Biochemist: The target is a toxin from Bacteroidota, possibly a single domain of it: MAKYRLSNTAKEDLIRIHHYGVQKFGLQQADEYFETFFEYFEVIARRPYSFEAVDFIKKGYRRFVCGSDSIYYKVNEQTVDIMAIVGQQDLKNKL

The starting design is a 64-residue minibinder: MSEDTFELTPEELEEMKKNPKGYKSALAKKMARTARKWSKDAATFRRMFKQYLKALRELKKLFQ

Where do they meet?

Structural biologist: Mostly on a helical face of the target, where Leu14, Ile15, Phe34 and Phe38 join the strand residues Tyr4 and Leu6 in a hydrophobic patch. Asn8, Lys11, Glu12, His18, Asp31 and Glu35 surround it. The binder brings its second and third helices and the loop between them. All structures and outcomes here are computed predictions, not assay measurements.

Biochemist: Is binding predicted to be worse after p.Ala35Ile/p.Leu53Arg than in the starting design?

Structural biologist: Yes, far worse. Binder Ala35 lies against target Lys11 and makes a backbone hydrogen bond to it, while binder Leu53 touches target His18 and Asp31. The variant has no reliable placement, so neither mutation can be singled out.

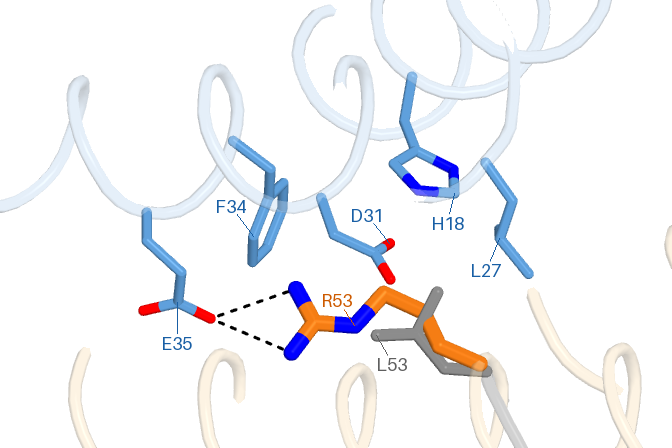
Binder p.Leu53Arg near target His18, Asp31 and Glu35, with the old side chain gray, the new one orange and target residues blue. Only one of the repeated predictions is pictured each time, with dashes for its possible hydrogen bonds; only those that persist from model to model count as bonds in the text.

Biochemist: Against the starting design, is p.Trp38Asn/p.Leu53Arg modelled as tighter or looser?

Structural biologist: Tighter, and it becomes the best design so far. Binder Arg53 gives up target His18 but forms salt bridges with Asp31 and Glu35, plausibly a good match for that acidic edge. In the binder's loop, Asn38 only grazes target Lys11, losing the backbone hydrogen bond of Trp38. The credit is shared, but Arg53 is evidently tolerable, which casts suspicion on Ile35 in the previous combination.

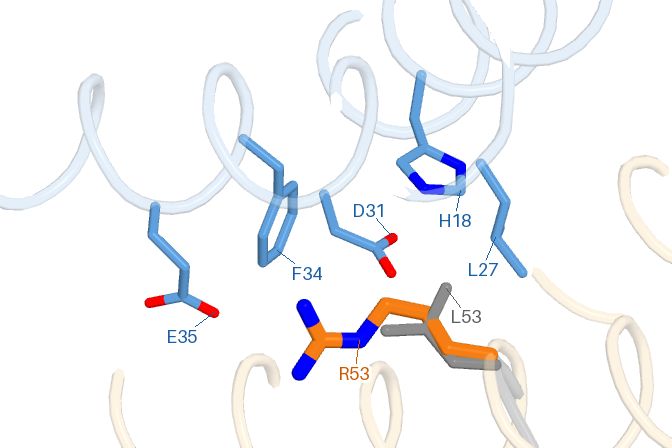
Binder p.Leu53Arg with target His18, Asp31 and Glu35.

Biochemist: With both carried forward, does predicted binding survive p.Lys24Phe/p.Phe49Leu intact?

Structural biologist: No, it weakens greatly, leaving no dependable pose. Binder Lys24 rests on target Val22, and binder Phe49 on target Ile15, His18 and Phe34. Leucine may cover that surface less well than a flat ring, though Phe24 could also contribute.

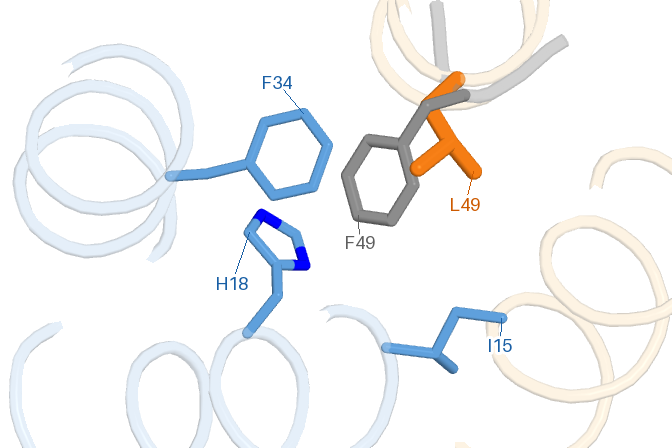
Binder p.Phe49Leu beside target Ile15, His18 and Phe34.

Biochemist: What's the computed verdict on p.Ala42Glu/p.Phe49Gln?

Structural biologist: Very unfavourable, with the binder's position left uncertain. Binder Ala42 sits against target Tyr4 and Leu6, and Phe49 against the hydrophobic patch. Both replacements probably bring polar groups where shedding water is costly.

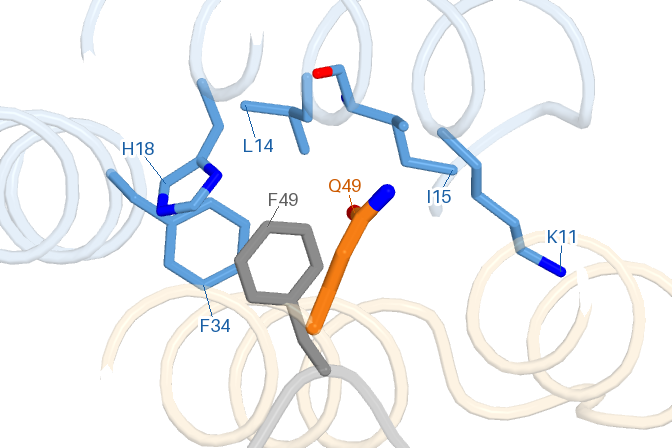
Binder p.Phe49Gln, laid onto the earlier design's pose, near target Leu14, Ile15, His18 and Phe34.

Biochemist: Categorise p.Ala35Leu/p.Arg36Tyr by its predicted effect on affinity.

Structural biologist: Strongly affinity-reducing, without a credible complex. Binder Arg36 touches target Asn8 and forms a salt bridge with Glu12, which tyrosine cannot reproduce. Leu35 also changes the binder's shape against target Lys11, so either could matter.

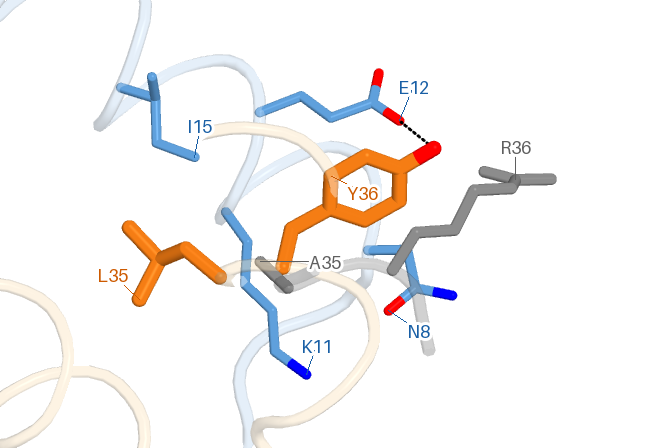
Binder p.Ala35Leu/p.Arg36Tyr with target Asn8, Lys11, Glu12 and Ile15.

Biochemist: Is p.Tyr52Leu/p.Arg57Lys expected to bind worse than the best design so far?

Structural biologist: Yes, much worse, and no clear pose emerges. Binder Tyr52 only brushes target Ile15 and His18, while binder Arg57 lies on target Leu27 and pairs with Asp31. Lysine keeps the charge, so arginine's reach or tyrosine's support of the binder fold may matter. The contacts don't settle it.

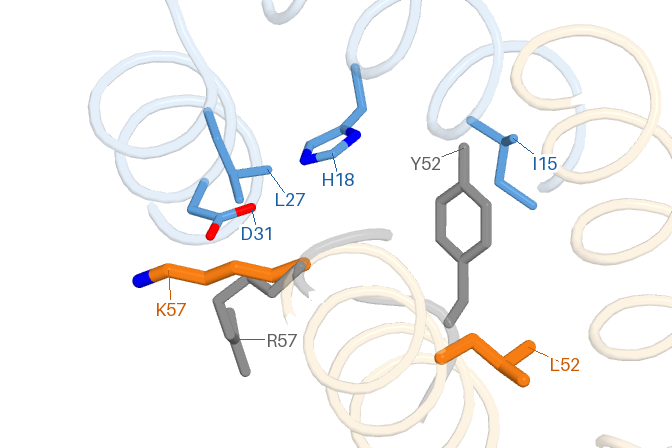
Binder p.Tyr52Leu/p.Arg57Lys with target Ile15, His18, Leu27 and Asp31.

Biochemist: Does p.Arg36Tyr/p.Arg53His come out tighter or looser in the prediction?

Structural biologist: Far looser, with no trustworthy placement. The binder loses the arginines that pair with target Glu12 at one end of the site and Asp31 and Glu35 at the other. Tyrosine and a mostly neutral histidine are probably poor substitutes for those charges.

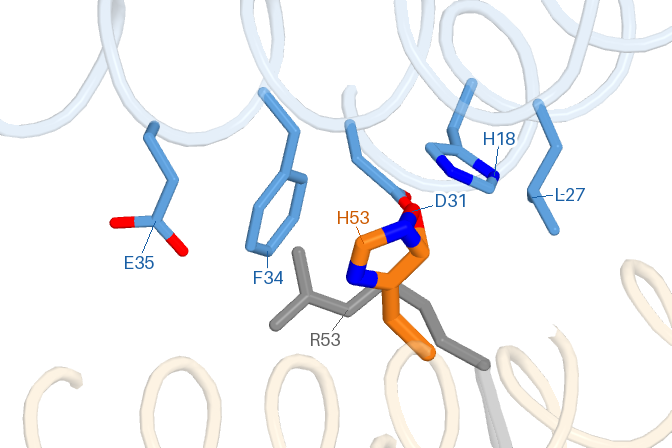
Binder p.Arg53His near target His18, Asp31 and Glu35.

Biochemist: Does modelled binding come through p.Ser39Asp/p.Phe49Leu intact?

Structural biologist: No, it weakens, though less drastically. Binder Leu49 keeps target Phe34 and reaches Phe38, but lets go of Ile15 and His18. Binder Asp39 hardly meets target Lys11 despite the opposite charge, and the backbone hydrogen bonds to that lysine from binder positions 35 and 39 disappear. Binder Phe45 also loses target Leu14, suggesting a less snug fit overall.

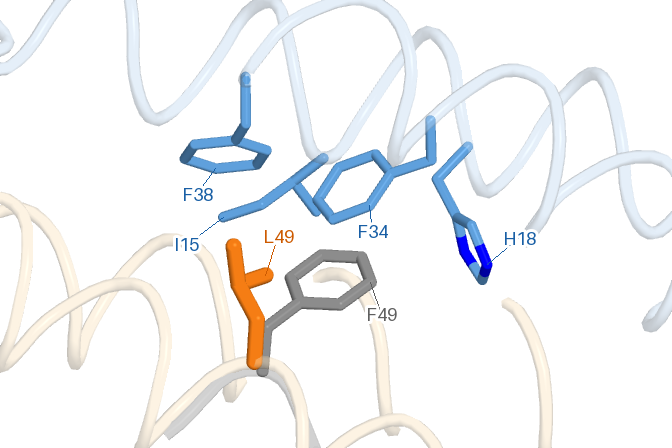
Binder p.Phe49Leu with target Ile15, His18, Phe34 and Phe38.

Biochemist: What verdict do the predictions give p.Phe45Leu/p.Arg53Tyr?

Structural biologist: Very unfavourable, and the binding mode is unresolved. Binder Phe45 nestles among target Leu6, Lys11, Leu14, Ile15, Phe34 and Phe38. Leucine may underfill that hollow, while binder Tyr53 cannot keep the salt bridges to target Asp31 and Glu35.

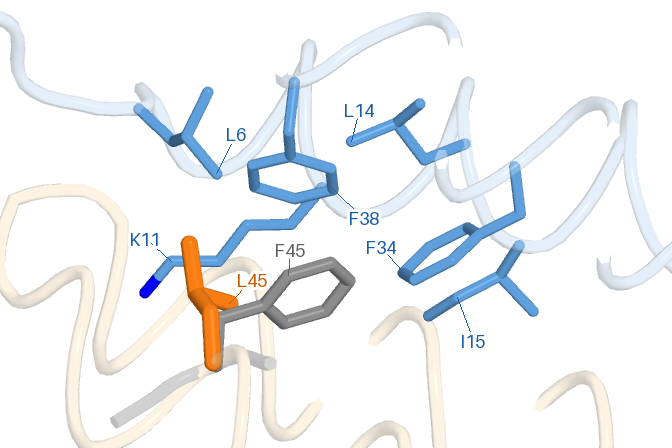
Binder p.Phe45Leu, laid onto the earlier design's pose, among target Leu6, Leu14, Ile15, Phe34 and Phe38.

Biochemist: Which predicted category fits p.Phe45Tyr/p.Phe49Tyr?

Structural biologist: Affinity-reducing, by a large margin. Binder Tyr45 retains only target Ile15, and binder Tyr49 keeps target His18 and Phe34 but loses Ile15. Each ring gains just a hydroxyl, so I infer that the patch has little room, or no polar partner, for at least one of them.

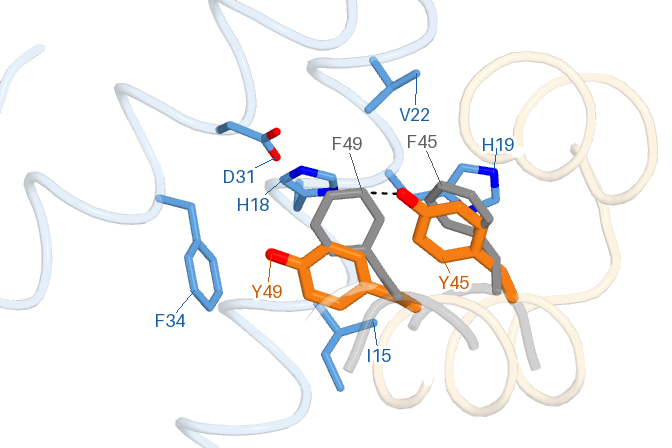
Binder p.Phe45Tyr/p.Phe49Tyr, with the old binder laid onto the new pose, near target Ile15, His18 and Phe34.

Biochemist: Is p.Phe45Gln/p.Arg46Met a worse binder in the model?

Structural biologist: Yes, far worse, with no convincing pose. Glutamine replaces the binder's central ring with a polar amide. Binder Arg46 lies on target Phe38 and pairs with Glu35; methionine could mimic the packing but not the charge. Both losses plausibly hurt.

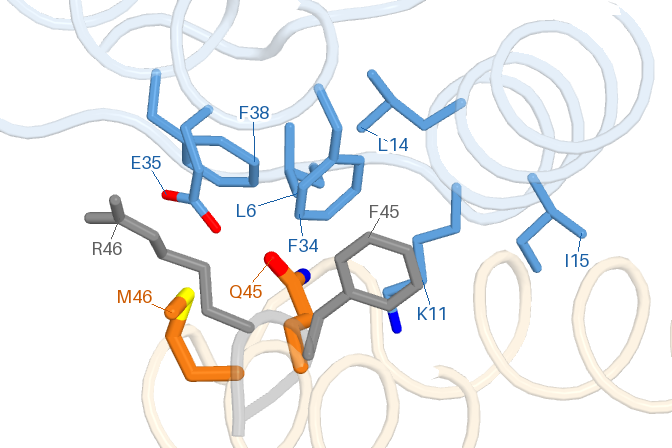
Binder p.Phe45Gln/p.Arg46Met, laid onto the earlier design's pose, near target Leu6, Phe34, Glu35 and Phe38.

Biochemist: Is p.Lys24Ser/p.Leu62Glu predicted to be tighter or looser?

Structural biologist: Neither; it roughly matches the best design so far and isn't kept. Binder Ser24 trades contact with target Val22 for hydrogen bonds to His19 and Gln23, perhaps an even exchange at the rim. Binder position 62 makes no consistent target contact as either residue.

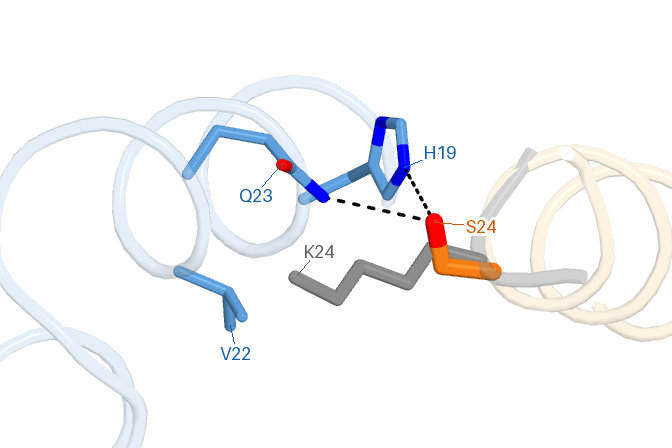
Binder p.Lys24Ser beside target His19, Val22 and Gln23.

Biochemist: Is binding expected to survive p.Arg36Leu/p.Arg46Gln intact?

Structural biologist: No, it weakens sharply, and the binder can't be placed with assurance. Neutral side chains replace the partners of target Glu12 and Glu35. That suggests these flanking salt bridges help hold the binder, though their separate worth is unknown.

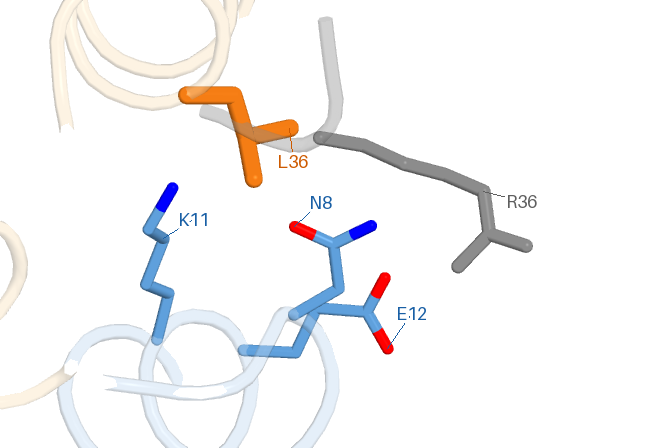
Binder p.Arg36Leu, laid onto the earlier design's pose, near target Asn8, Lys11 and Glu12.

Biochemist: And the modelled verdict on p.Ala35Tyr/p.Tyr52Leu?

Structural biologist: Very unfavourable, with no settled pose. A large ring at binder position 35 may crowd target Lys11. But binder Leu52 has now appeared in both this and an earlier poor variant, so Tyr52 may matter more than its light contacts imply.

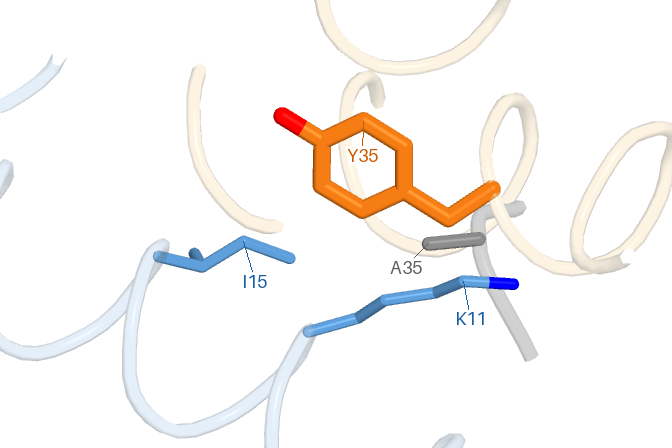
Binder p.Ala35Tyr beside target Lys11 and Ile15.

Biochemist: How would you categorise p.Lys24Gln/p.Met31Phe, going by the predictions?

Structural biologist: Affinity-neutral, so it isn't adopted. Binder Gln24 skims target His19, Val22 and Gln23, and binder Phe31 rests on target Ile15 as methionine does. Target Lys11 gains a hydrogen bond with binder Ser39 but loses its contacts with Ala35, so the changes may cancel.

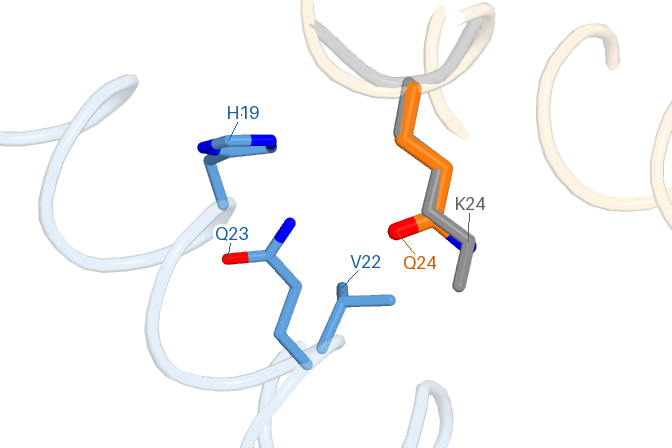
Binder p.Lys24Gln with target His19, Val22 and Gln23.

Biochemist: Is predicted binding worse after p.Lys40Leu/p.Arg53Ile?

Structural biologist: No, it's better, and this becomes the best design so far. Binder Lys40 lies against target Arg5, a like charge, with a backbone hydrogen bond to Leu6. Leu40 instead makes one to target Lys11, and may relieve repulsion. Binder Ile53 still touches target Asp31 but has no salt bridges, while binder Lys50 picks up target Glu35 and binder Arg46 gains target Phe34. Binder Ala35 loses its hold on target Lys11. Neither mutation is isolated, but position 53 evidently needn't be charged here.

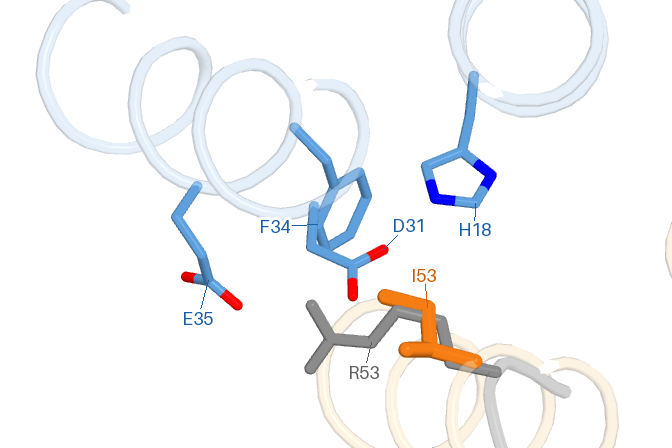
Binder p.Arg53Ile near target His18, Asp31, Phe34 and Glu35.

Biochemist: Relative to that design, is p.Phe45Asn/p.Ile53Val computed to be tighter or looser?

Structural biologist: Much looser, with no reliable complex. Small, polar asparagine is unlikely to replace binder Phe45 against target Leu6, Lys11, Leu14 and Ile15. I suspect that more than the shortening of binder Ile53 beside target Asp31, but they change together.

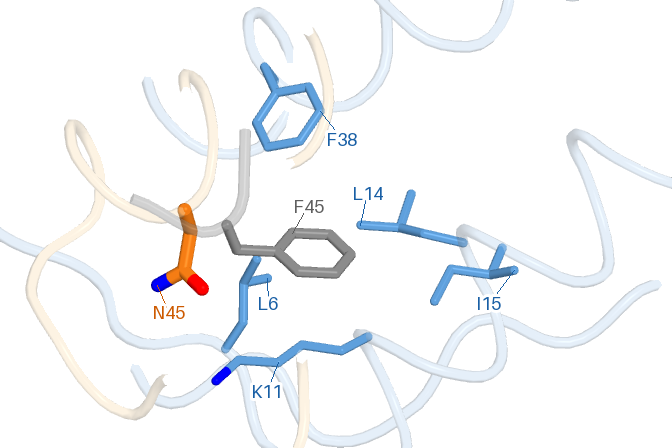
Binder p.Phe45Asn among target Leu6, Lys11, Leu14 and Ile15.

Biochemist: Does binding stay intact with p.Arg46Val/p.Leu56Phe, as modelled?

Structural biologist: No, it falls steeply and the pose becomes doubtful. Binder Arg46 spans target Phe34 and Phe38 while pairing with Glu35, and valine has neither the length nor the charge. Binder Phe56 may also be too bulky where Leu56 meets target Leu27.

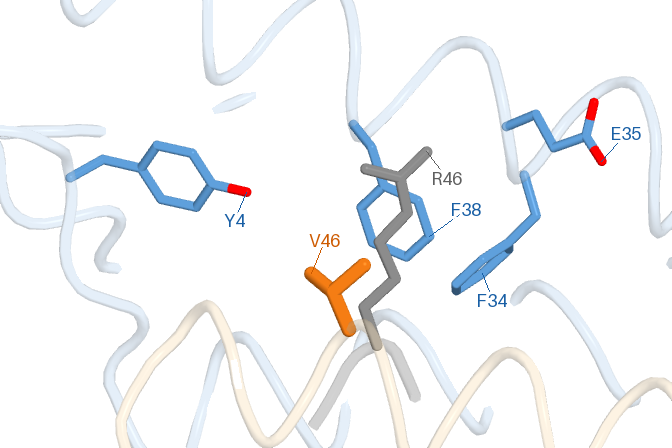
Binder p.Arg46Val near target Phe34, Glu35 and Phe38.

Biochemist: What's the predicted verdict on p.Ala35Ile/p.Leu40Phe?

Structural biologist: Favourable: binding improves, and both mutations are kept. By this stage binder Ala35 only grazes target Asn8 and Ile15, whereas Ile35 fits against Asn8 and Lys11 and makes a backbone hydrogen bond to Asn8. Binder Phe40 keeps the backbone bond to target Lys11. Binder Asn38 also gains a backbone bond to target Asn8, and binder Phe45 regains target Phe38. Since Ile35 fares badly in the first trial's combination, the altered loop may have made room for it, though Phe40 could share the credit.

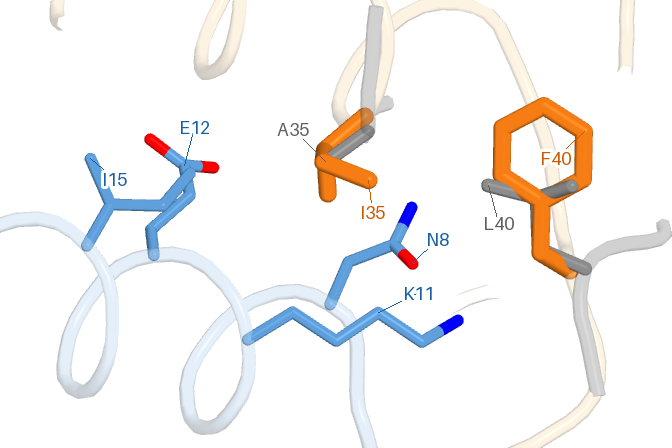
Binder p.Ala35Ile/p.Leu40Phe with target Asn8, Lys11, Glu12 and Ile15.

Biochemist: Which design is best overall?

Structural biologist: That one, which carries p.Ala35Ile/p.Trp38Asn/p.Lys40Phe/p.Leu53Ile relative to the start. It is predicted to bind far better, with a confidently modelled interface: MSEDTFELTPEELEEMKKNPKGYKSALAKKMARTIRKNSFDAATFRRMFKQYIKALRELKKLFQ

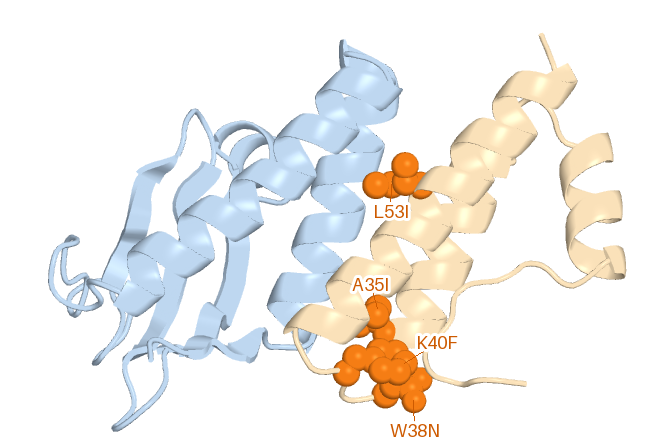
The whole final complex, with the target pale blue, the binder pale orange and side chains that differ from the start as orange spheres.

Biochemist: So what does this target want from a binder?

Structural biologist: The predictions favour phenylalanines at binder positions 45 and 49, covering target Leu6, Leu14, Ile15, His18, Phe34 and Phe38, with small Ala42 against target Tyr4 and Leu6. Around that core they favour positive side chains facing the target's acids: Arg36 for Glu12, Arg46 and Lys50 for Glu35, and Arg57 for Asp31.

They also favour binder Ile35, Asn38 and Phe40 in combination, offering backbone hydrogen bonds to target Asn8 and Lys11, with no positive charge at position 40 near target Arg5. Binder position 53 accepts arginine or isoleucine in the right company, and positions 24, 31 and 62 show some latitude.

What they disfavour is shrinking the core rings or making them polar, even with a hydroxyl, and replacing binder Arg36, Arg46, Arg57 or Tyr52. Every trial pairs mutations, so those warnings are inferences, firmest for positions 45 and 49.